Designing a minibinder against the Pcc1-like subunit of an archaeal KEOPS complex

The target poses a mixed chemical problem. One part of the site is the edge of a β-strand, whose backbone still has hydrogen-bonding groups to satisfy. Beside it lie helices with greasy side chains, mostly leucine, interrupted by positively charged arginine and lysine. A binder has to pair with the strand, cover the grease and place its own charges sensibly. The target is the Pcc1-like subunit of the KEOPS complex from a Thermoprotei archaeon, and the binder is a small designed protein of 92 residues. All structures and binding effects described here come from computation, and no experiment has tested them.

Target sequence: MSNYTALISISSPSKKISDALFKAIYPDSEERKITPKGSVKVSLSGNTIVIEVFAKDLTGLRAIVNSYLRNLMAAKRCIDRLNTLKHSTATGEDF
Starting design: DGLTVEILFTSPEEEIEEEELEDFYNDEFEEEEFPEFMESLTIQFSNNGGKITSTQTFTDKDLLLQRAANAGFVLFLAALRKVKKKRKKKKQ

Here is the predicted structure of the unmutated complex.
């Protein structure tokens, strides 16, 4: 019943970046994802991605949090790489 | 181009097993590679009543997102350990 909780809020100065990150880490239209380690809910509110993690123990909490942060890092690097190559829709190095 | 990340950790109401704290503390805190995208990371700790009892903010670009999250876990565990430390008067 009682769980460890982590609330991760990721804010970007650009709605386009937040949208791209959200699509990259959200596994489609699922409202809640339940795993053996706990449950995770990913949502987008304005420019802010909110990841709600519920875990039965500290080990599960850390594993889920680190997993999603790792996914976030990979997605951000991918988005940054695309923006560096194109810059067609966002302000960047060329525009 | 950077991200602002906030992480709020909340402990449950019931007591946390002391073995769980020590095992987690000893095995899981490692440094990670630096992501260059982070502008700031704020890590908050709340007790089971939702009261904010600790807040740490990292604004240095050299601070990794995952390293900052692990630092947040260290702070989170340290806060829990302080509660347990009052009952655990002696160690080996």
């Amino acid at each position: 019943m009682s769980n460890y909780t982590a609330l991760i809020s990721i804010s970007s100065p650009s709605k386009k970046i937040s949208d791209a990150l959200f699509k990259a880490i959200y596994p489609d239209s699922e409202e809640r994802k339940i795993t053996p380690k706990g449950s995770v809910k990913v949502s987008l509110s304005g420019n802010t991605i909110v990841i709600e993690v519920f875990a039965k123990d500290l080990t599960g909490l850390r594993a889920i949090v680190n997993s999603y942060l790792r996914n976030l890092m990979a997605a951000k690097r991918c988005i940054d790489r695309l923006n560096t190559l194109k810059h067609s829709t966002a302000t960047g190095e060329d525009f | 181009d950077g991200l602002t990340v906030e992480i709020l950790f909340t402990s449950p109401e019931e007591e946390i097993e002391e073995e769980e704290l020590e095992d987690f503390y000893n095995d899981e805190f490692e440094e990670e590679e630096f992501p260059e995208f982070m502008e700031s990371l704020t890590i908050q700790f709340s007790n089971n009543g939702g009261k904010i009892t600790s807040t740490q903010t990292f604004t240095d670009k050299d601070l990794l997102l995952q390293r900052a999250a692990n630092a947040g876990f260290v702070l989170f565990l340290a806060a829990l350990r302080k509660v347990k430390k009052k009952r655990k008067k002696k160690k080996q």

In the modelled starting complex, binder strand 1 runs alongside target residues Thr5 to Ser11. Binder Thr4, Glu6, Leu8 and Thr10 make backbone-to-backbone hydrogen bonds with the target, while the side chains of Leu3, Val5, Ile7 and Phe9 between them lie against target residues such as Ile10, Ile8 and Ala6. Binder helix 2 covers the target's helices with Leu65, Phe73, Phe76 and Leu77. Each mutant below is compared with the reference, meaning the best design so far, and a substitution is carried forward only when its mutant becomes the new reference.

Here's what Leu3→Thr/Leu77→Val does to this binder: it lowers predicted affinity. Leu3, on strand 1, contacts target Ile10, Ser12, Leu21, Leu72 and Lys76, and Leu77, on helix 2, rests on target Leu58. The mutant's own contacts cannot be read reliably. Both substitutions shrink a greasy side chain, and Thr adds polarity, so lost hydrophobic cover may be the reason. The starting design remains the reference.

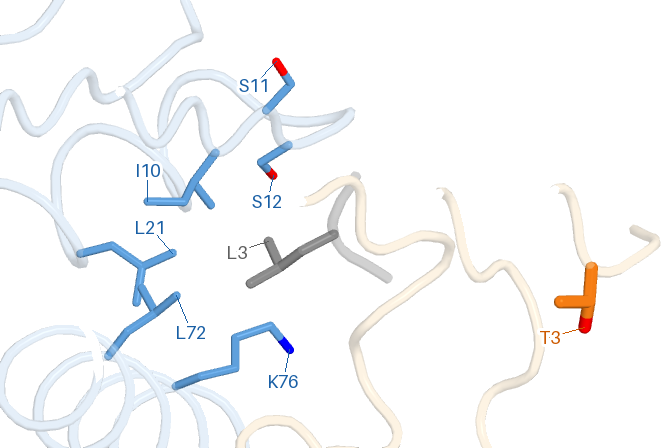
Close-up of binder Leu3→Thr, laid onto the earlier design's pose, with the old side chain gray, the new one orange, and target Ile10, Ser11, Ser12, Leu21, Leu72 and Lys76 blue. Each close-up shows one of several predicted models, with close polar atoms joined by dashes; the discussion ignores those that don't recur across predictions.

Flagging Asp1→Asn/Thr10→Ser/Leu63→Gly: probably tighter than the reference. Position 1, in a loop at the start of the chain, has only marginal contact with target Pro13 before and after, and loses a faint one with Lys76. Ser10, on strand 1, keeps Thr10's backbone pairing with target Thr5. Position 63, in a loop, goes from no steady contact to a glancing one with target Met73. Elsewhere, binder Ser11 now meets target Tyr4, while Glu20 and Phe37 lose contacts. These modest shifts don't explain the gain. All three substitutions carry forward in the new reference.

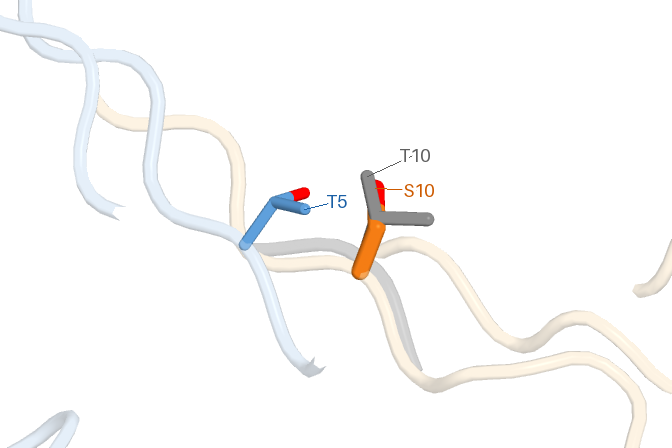
Close-up of binder Thr10→Ser, with target Thr5.

Once Leu65→Phe/Phe76→Leu is introduced, the binder becomes a much weaker one, the model predicts. Both positions are on helix 2. In the reference, Leu65 touches target Leu69, Leu72 and Met73, but Phe65 keeps only Leu69. Phe76 lies against target Tyr4, and its replacement by Leu leaves only a faint contact with Leu58. Binder Glu14 also loses a hydrogen bond to target Ser2. Some contacts appear elsewhere, but the reduced cover at both substituted positions probably outweighs them. The reference stands.

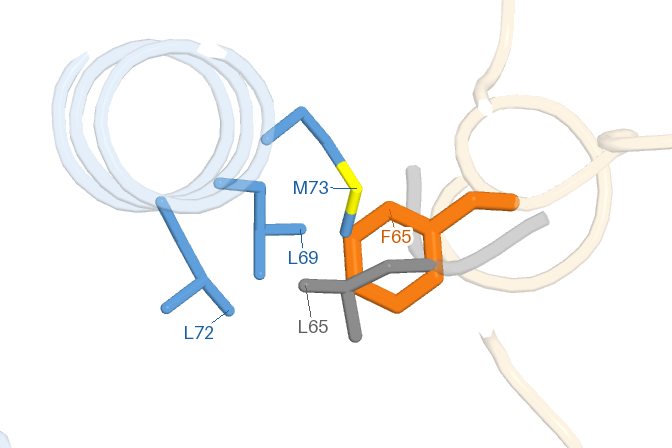
Close-up of binder Leu65→Phe, with target Leu69, Leu72 and Met73.

By the model's reckoning, the Phe9→Met/Leu80→Val mutant is a far weaker binder than the reference. Phe9, on strand 1, covers target Ala6 and Leu61, while Leu80, far along helix 2, sits on target Leu58. The model gives no dependable placement for the new side chains. Met is greasy but has no aromatic ring, so losing the ring may matter, though the shorter Val80 could contribute too. The reference is unchanged.

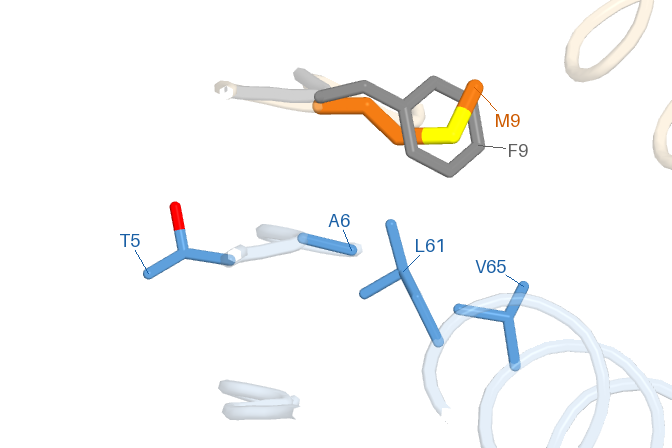
Close-up of binder Phe9→Met, with target Thr5, Ala6, Leu61 and Val65.

When Thr4→Asp/Leu65→Ile is introduced, the complex with the target is predicted to be much weaker. Thr4, on strand 1, pairs through its backbone with target Ser11, and Leu65, on helix 2, touches target Leu69, Leu72 and Met73. Neither set of contacts can be followed in the mutant. Thr suits a β-strand and Asp generally does not, which may unsettle the pairing, but Ile65 arrives at the same time. Neither substitution is kept.

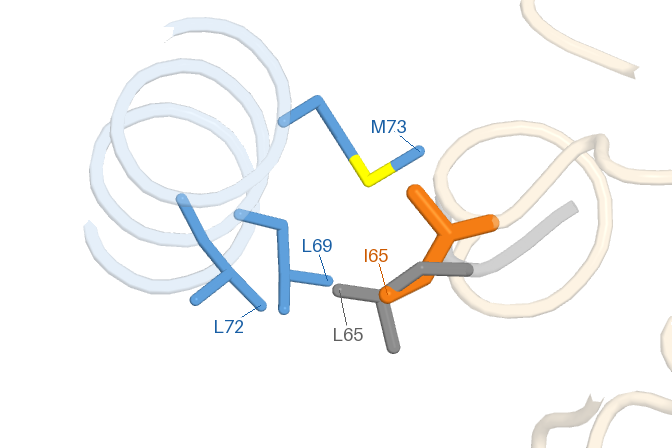
Close-up of binder Leu65→Ile, with target Leu69, Leu72 and Met73.

Here's what Glu14→Asn/Phe73→Leu does to this binder: it lowers predicted affinity by a wide margin. Glu14, in the loop after strand 1, hydrogen-bonds to target Ser2, and Asn14 makes no steady contact. Phe73, on helix 2, covers target Leu58, Leu61 and Arg62, whereas Leu73 reaches only Arg62. Binder Asp27 gains a salt bridge with that same arginine, yet the prediction still falls. A likely reason is that Leu is too small to replace the ring's cover, with the lost hydrogen bond possibly adding to the damage. The reference stays put.

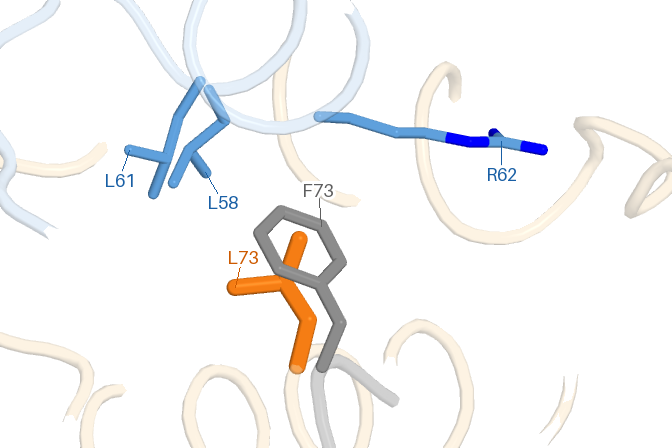
Close-up of binder Phe73→Leu, with target Leu58, Leu61 and Arg62.

Flagging Thr4→Gly/Glu6→Leu/Leu80→Phe: probably much looser than the reference. Thr4 and Glu6, both on strand 1, pair through their backbones with target Ser11 and Ser9, and Leu80, on helix 2, rests on target Leu58. The mutant's interface is too uncertain to compare. Gly is a flexible residue that favors strands poorly, so weakened pairing is one possible cause, but the three substitutions can't be separated. None carries forward.

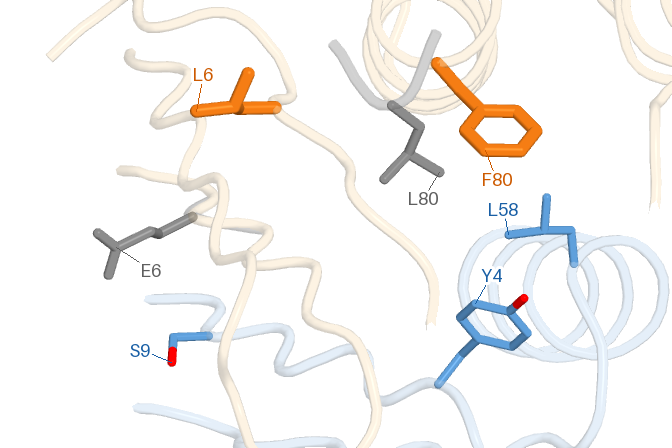
Close-up of binder Leu80→Phe and Glu6→Leu, with target Tyr4, Ser9 and Leu58.

Once Leu8→Ile/Leu77→Ile is introduced, the binder becomes a tighter one, according to the prediction. On strand 1, Ile8 keeps the backbone hydrogen bond that Leu8 makes with target Leu7, and its side chain now also lies against that leucine. On helix 2, Ile77 retains Leu77's contact with target Leu58. Binder Gln66 newly meets target Arg70. Both substitutions preserve hydrophobic character, and the added contact at position 8 may help, though the pair is not tested separately. Both join the reference.

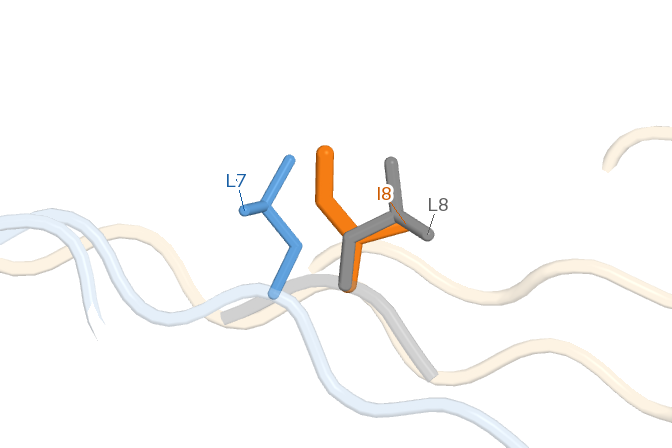
Close-up of binder Leu8→Ile, with target Leu7.

By the model's reckoning, the Thr4→Asp/Gly72→Ala mutant is a far weaker binder than the reference. Thr4 pairs with target Ser11 from strand 1, and Asp4 has no steady target contact at all. Position 72, on helix 2, has none before or after. The binder also settles in a different pose, so the whole interface has changed, not just one residue. Asp's poor fit to a strand may again be involved, but Ala72 can't be ruled out. The reference holds.

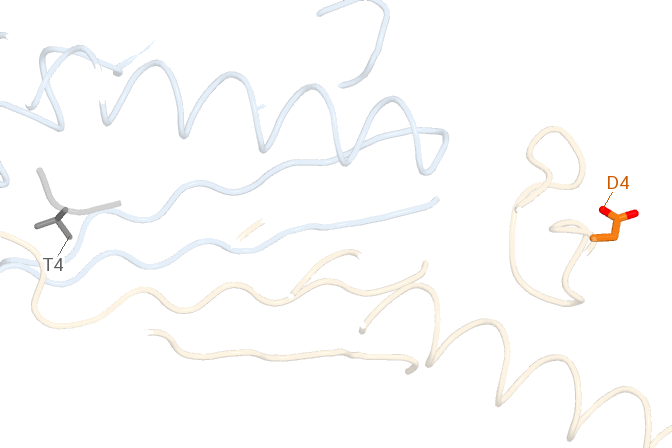
Close-up of binder Thr4→Asp, with the old binder laid onto the new pose and no target residue close enough to be drawn.

When Glu17→Asp/Phe24→Leu/Lys89→Ala is introduced, the complex with the target is predicted to be no different. Position 17, in a loop, and position 89, near the end of helix 2, make no steady target contact in either design. On helix 1, Phe24 touches target Leu58, Thr59 and Arg62, while Leu24 keeps only Leu58. Binder Glu20 trades its hydrogen bond with target Tyr4 for one to the backbone of target Thr59, and now sits near the like charge of Asp57. Gains and losses may roughly cancel. The mutant does not replace the reference, so position 24 is still Phe.

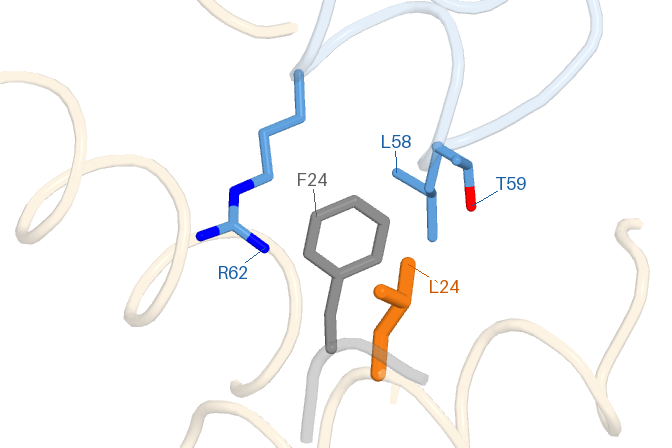
Close-up of binder Phe24→Leu, with target Leu58, Thr59 and Arg62.

Here's what Thr4→Asp/Ser11→Thr/Glu15→Asp does to this binder: it lowers predicted affinity sharply. Thr4 is again the strand residue paired with target Ser11. Ser11 of the binder, in the loop just beyond the strand, touches target Tyr4, and Glu15, further along that loop, has no steady contact. No reliable contacts emerge for the mutant. Asp4 is a plausible culprit, since it fares badly in other company too, but this mutant doesn't isolate it. The reference is retained.

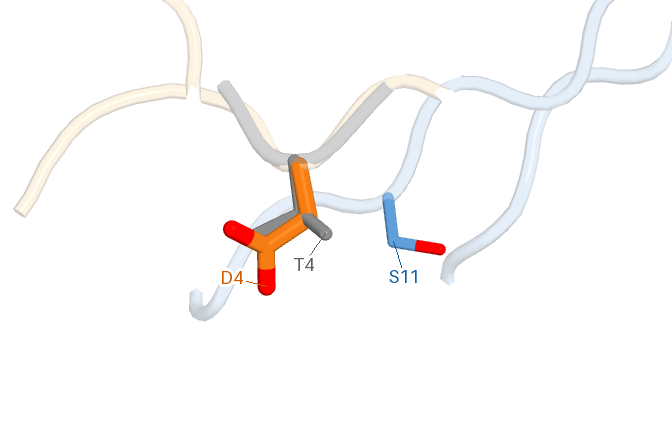
Close-up of binder Thr4→Asp, with target Ser11.

Flagging Leu3→Tyr/Phe9→Lys/Leu80→Val: probably far looser than the reference. Leu3 contacts target Ile10, Ser12 and Lys76 from one end of strand 1, and Phe9 covers target Ala6 and Leu61 nearer the other. Leu80 sits on target Leu58 from helix 2. The new arrangement can't be trusted in detail. Lys9 would put a positive charge where a greasy ring covers greasy residues, a probable penalty, though the other two substitutions may share in it. Nothing is carried forward.

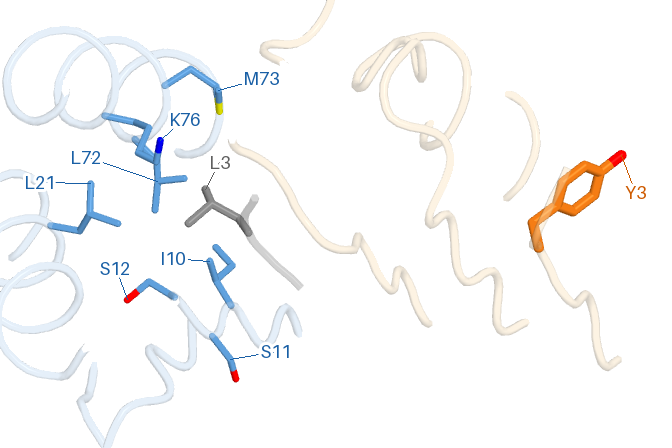
Close-up of binder Leu3→Tyr, laid onto the earlier design's pose, with target Ile10, Ser11, Ser12, Leu21, Leu72, Met73 and Lys76.

Once Pro12→Asn/Glu20→Ile is introduced, the binder becomes a much weaker one by prediction. Pro12, in the loop after strand 1, lies against target Ser2, Asn3 and Tyr4. Glu20, on helix 1, contacts Tyr4 as well and hydrogen-bonds to it. The mutant's contacts are unresolved, but Ile's side chain cannot form a hydrogen bond, so that interaction at least should be lost. How much Asn12 contributes is unknown. The reference remains.

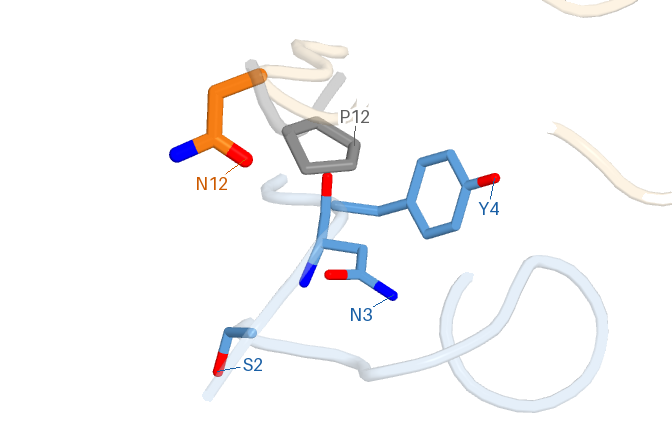
Close-up of binder Pro12→Asn, with target Ser2, Asn3 and Tyr4.

By the model's reckoning, the Phe9→Gln/Asp60→Phe/Ile77→Trp mutant is a far weaker binder than the reference. Phe9, on strand 1, covers target Ala6 and Leu61; Asp60, on strand 3, only grazes target Met73; and Ile77, on helix 2, rests on target Leu58. The mutant's interface is poorly defined. Gln9 replaces a greasy ring with a polar chain, and Trp77 is much bulkier than Ile, so either could do harm. All three substitutions are dropped.

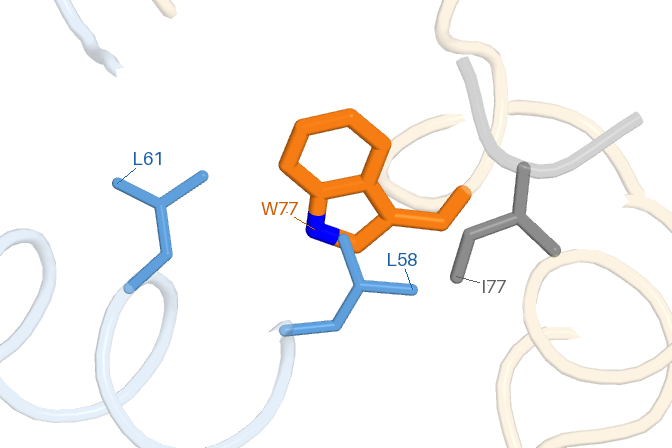
Close-up of binder Ile77→Trp, laid onto the earlier design's pose, with target Leu58 and Leu61.

When Glu17→Asp/Phe24→Leu/Thr59→Ile is introduced, the complex with the target is predicted to be tighter. Binder position 17, in a loop, and binder position 59, on strand 3, make no steady target contact before or after. On helix 1, Leu24 again keeps target Leu58 but gives up Thr59 and Arg62. Binder Glu20 loses its hydrogen bond with target Tyr4 and gains hydrogen bonds to both the side chain and backbone of target Thr59, despite sitting near the like-charged Asp57. Those new bonds may help, but the contacts don't settle which substitution matters. All three enter the reference.

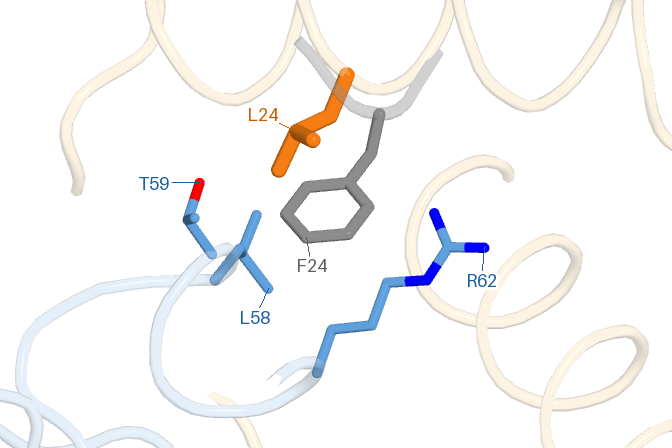
Close-up of binder Phe24→Leu, with target Leu58, Thr59 and Arg62.

Here's what Leu3→Val/Ile7→Leu/Leu65→Tyr does to this binder: it lowers predicted affinity. On strand 1, the smaller Val3 keeps target Ile10 but loses Ser12 and Lys76, while Leu7 preserves Ile7's contact with target Ile8. On helix 2, Tyr65 touches target Leu72 and Lys76 in addition to Leu65's partners, Leu69 and Met73. Even so, binder Glu14 and Gln66 lose hydrogen bonds to the target, and Ile16 leaves Tyr4. Those losses may outweigh the wider reach of Tyr65. The reference is kept.

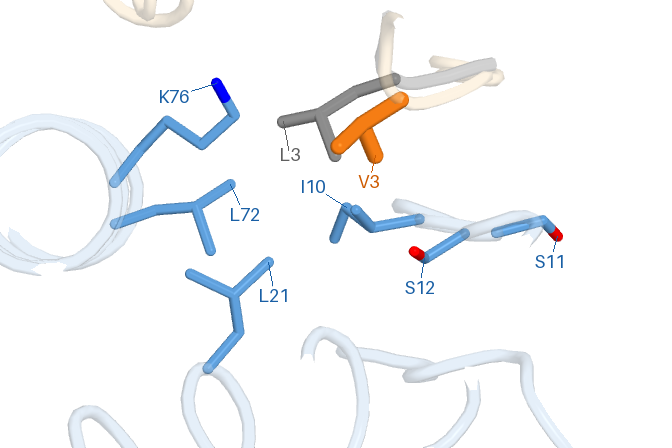
Close-up of binder Leu3→Val, with target Ile10, Ser11, Ser12, Leu21, Leu72 and Lys76.

Flagging Gly2→Thr/Leu65→Val: probably indistinguishable from the reference. Position 2, in the loop before strand 1, has only slight contact with target Ser11 and Pro13, and Thr2 adds an equally slight one with Ser12. On helix 2, Val65 still meets target Leu69 and Met73, as Leu65 does. The backbone of binder Asn1 gains a hydrogen bond to target Lys76. Val is smaller than Leu but equally greasy, which may be why the main contacts survive. The mutant is not adopted.

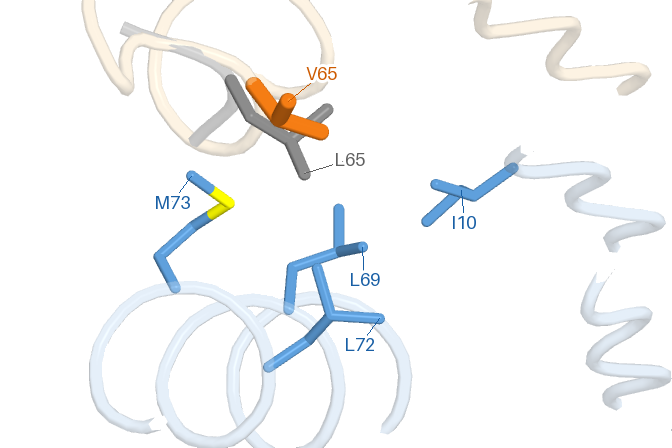
Close-up of binder Leu65→Val, with target Ile10, Leu69, Leu72 and Met73.

Once Ser11→Phe/Glu28→Ile/Phe76→Met is introduced, the binder becomes a much weaker one, the model predicts. Phe11, in the loop after strand 1, keeps target Tyr4 and adds Leu58 and Leu61. On helix 1, however, Glu28 has a salt bridge with target Arg62, and the uncharged Ile28 has only a faint contact with Leu69. On helix 2, Phe76 covers target Tyr4 and Leu58, but Met76 has no steady contact. The pose shifts as well. Losing the salt bridge and the ring's cover probably costs more than Phe11 gains. The reference is unchanged.

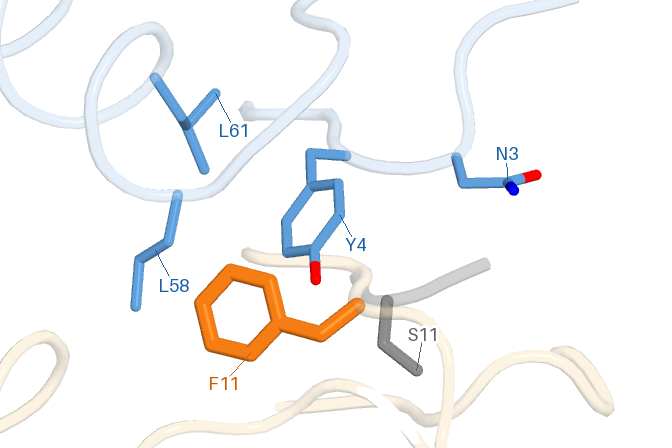
Close-up of binder Ser11→Phe, with target Asn3, Tyr4, Leu58 and Leu61.

The overall best design is therefore the Glu17→Asp/Phe24→Leu/Thr59→Ile mutant, which also carries Asp1→Asn, Thr10→Ser, Leu63→Gly, Leu8→Ile and Leu77→Ile. It is predicted to bind far better than the starting design.

Best design: NGLTVEIIFSSPEEEIDEEELEDLYNDEFEEEEFPEFMESLTIQFSNNGGKITSTQTFIDKDGLLQRAANAGFVLFIAALRKVKKKRKKKKQ

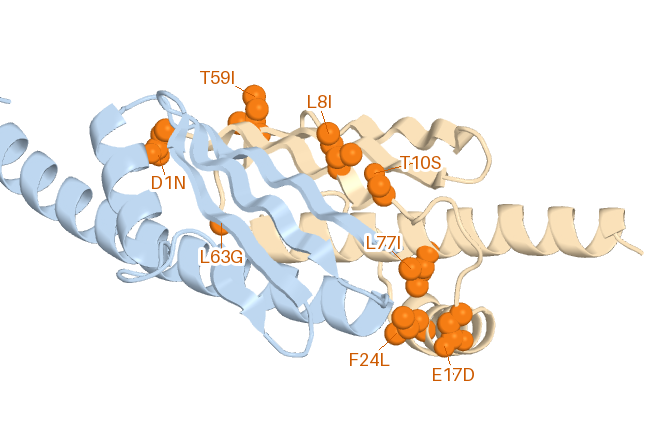
The whole final complex, with the target pale blue, the binder pale orange, and the side chains that differ from the start shown as orange spheres.

What this target wants, as far as the predictions go, is first a well-formed strand against its Thr5 to Ser11 edge. At binder position 4 they favor Thr: Asp appears in three mutants with different partners and Gly in one, and all four are predicted to be much weaker. Ile at position 8 and Ser at position 10 both belong to the best design. Position 9 favors Phe over target Ala6 and Leu61, since the mutants with Met, Lys or Gln there all fall far behind. Position 3 seems to suit Leu, although Thr, Tyr and Val were each tried only alongside other substitutions.

The target's helices call for greasy cover from binder helix 2. The predictions favor keeping Phe at positions 73 and 76, Ile at 77 and Leu at 80, with the caution that every alternative there came in a group. Position 65 takes Leu, and apparently Val; Phe, Ile and Tyr appear only in weaker mutants. On helix 1, Leu is acceptable at position 24.

Polar contacts belong around this greasy core. Glu28 suits target Arg62, Glu20 can hydrogen-bond to target Thr59, and Glu14 can do so to target Ser2, while Pro12 covers the target's Ser2 to Tyr4 stretch. The predictions advise against removing these groups, against polar or charged side chains at position 9, and against assuming that a larger side chain or an extra contact means tighter binding.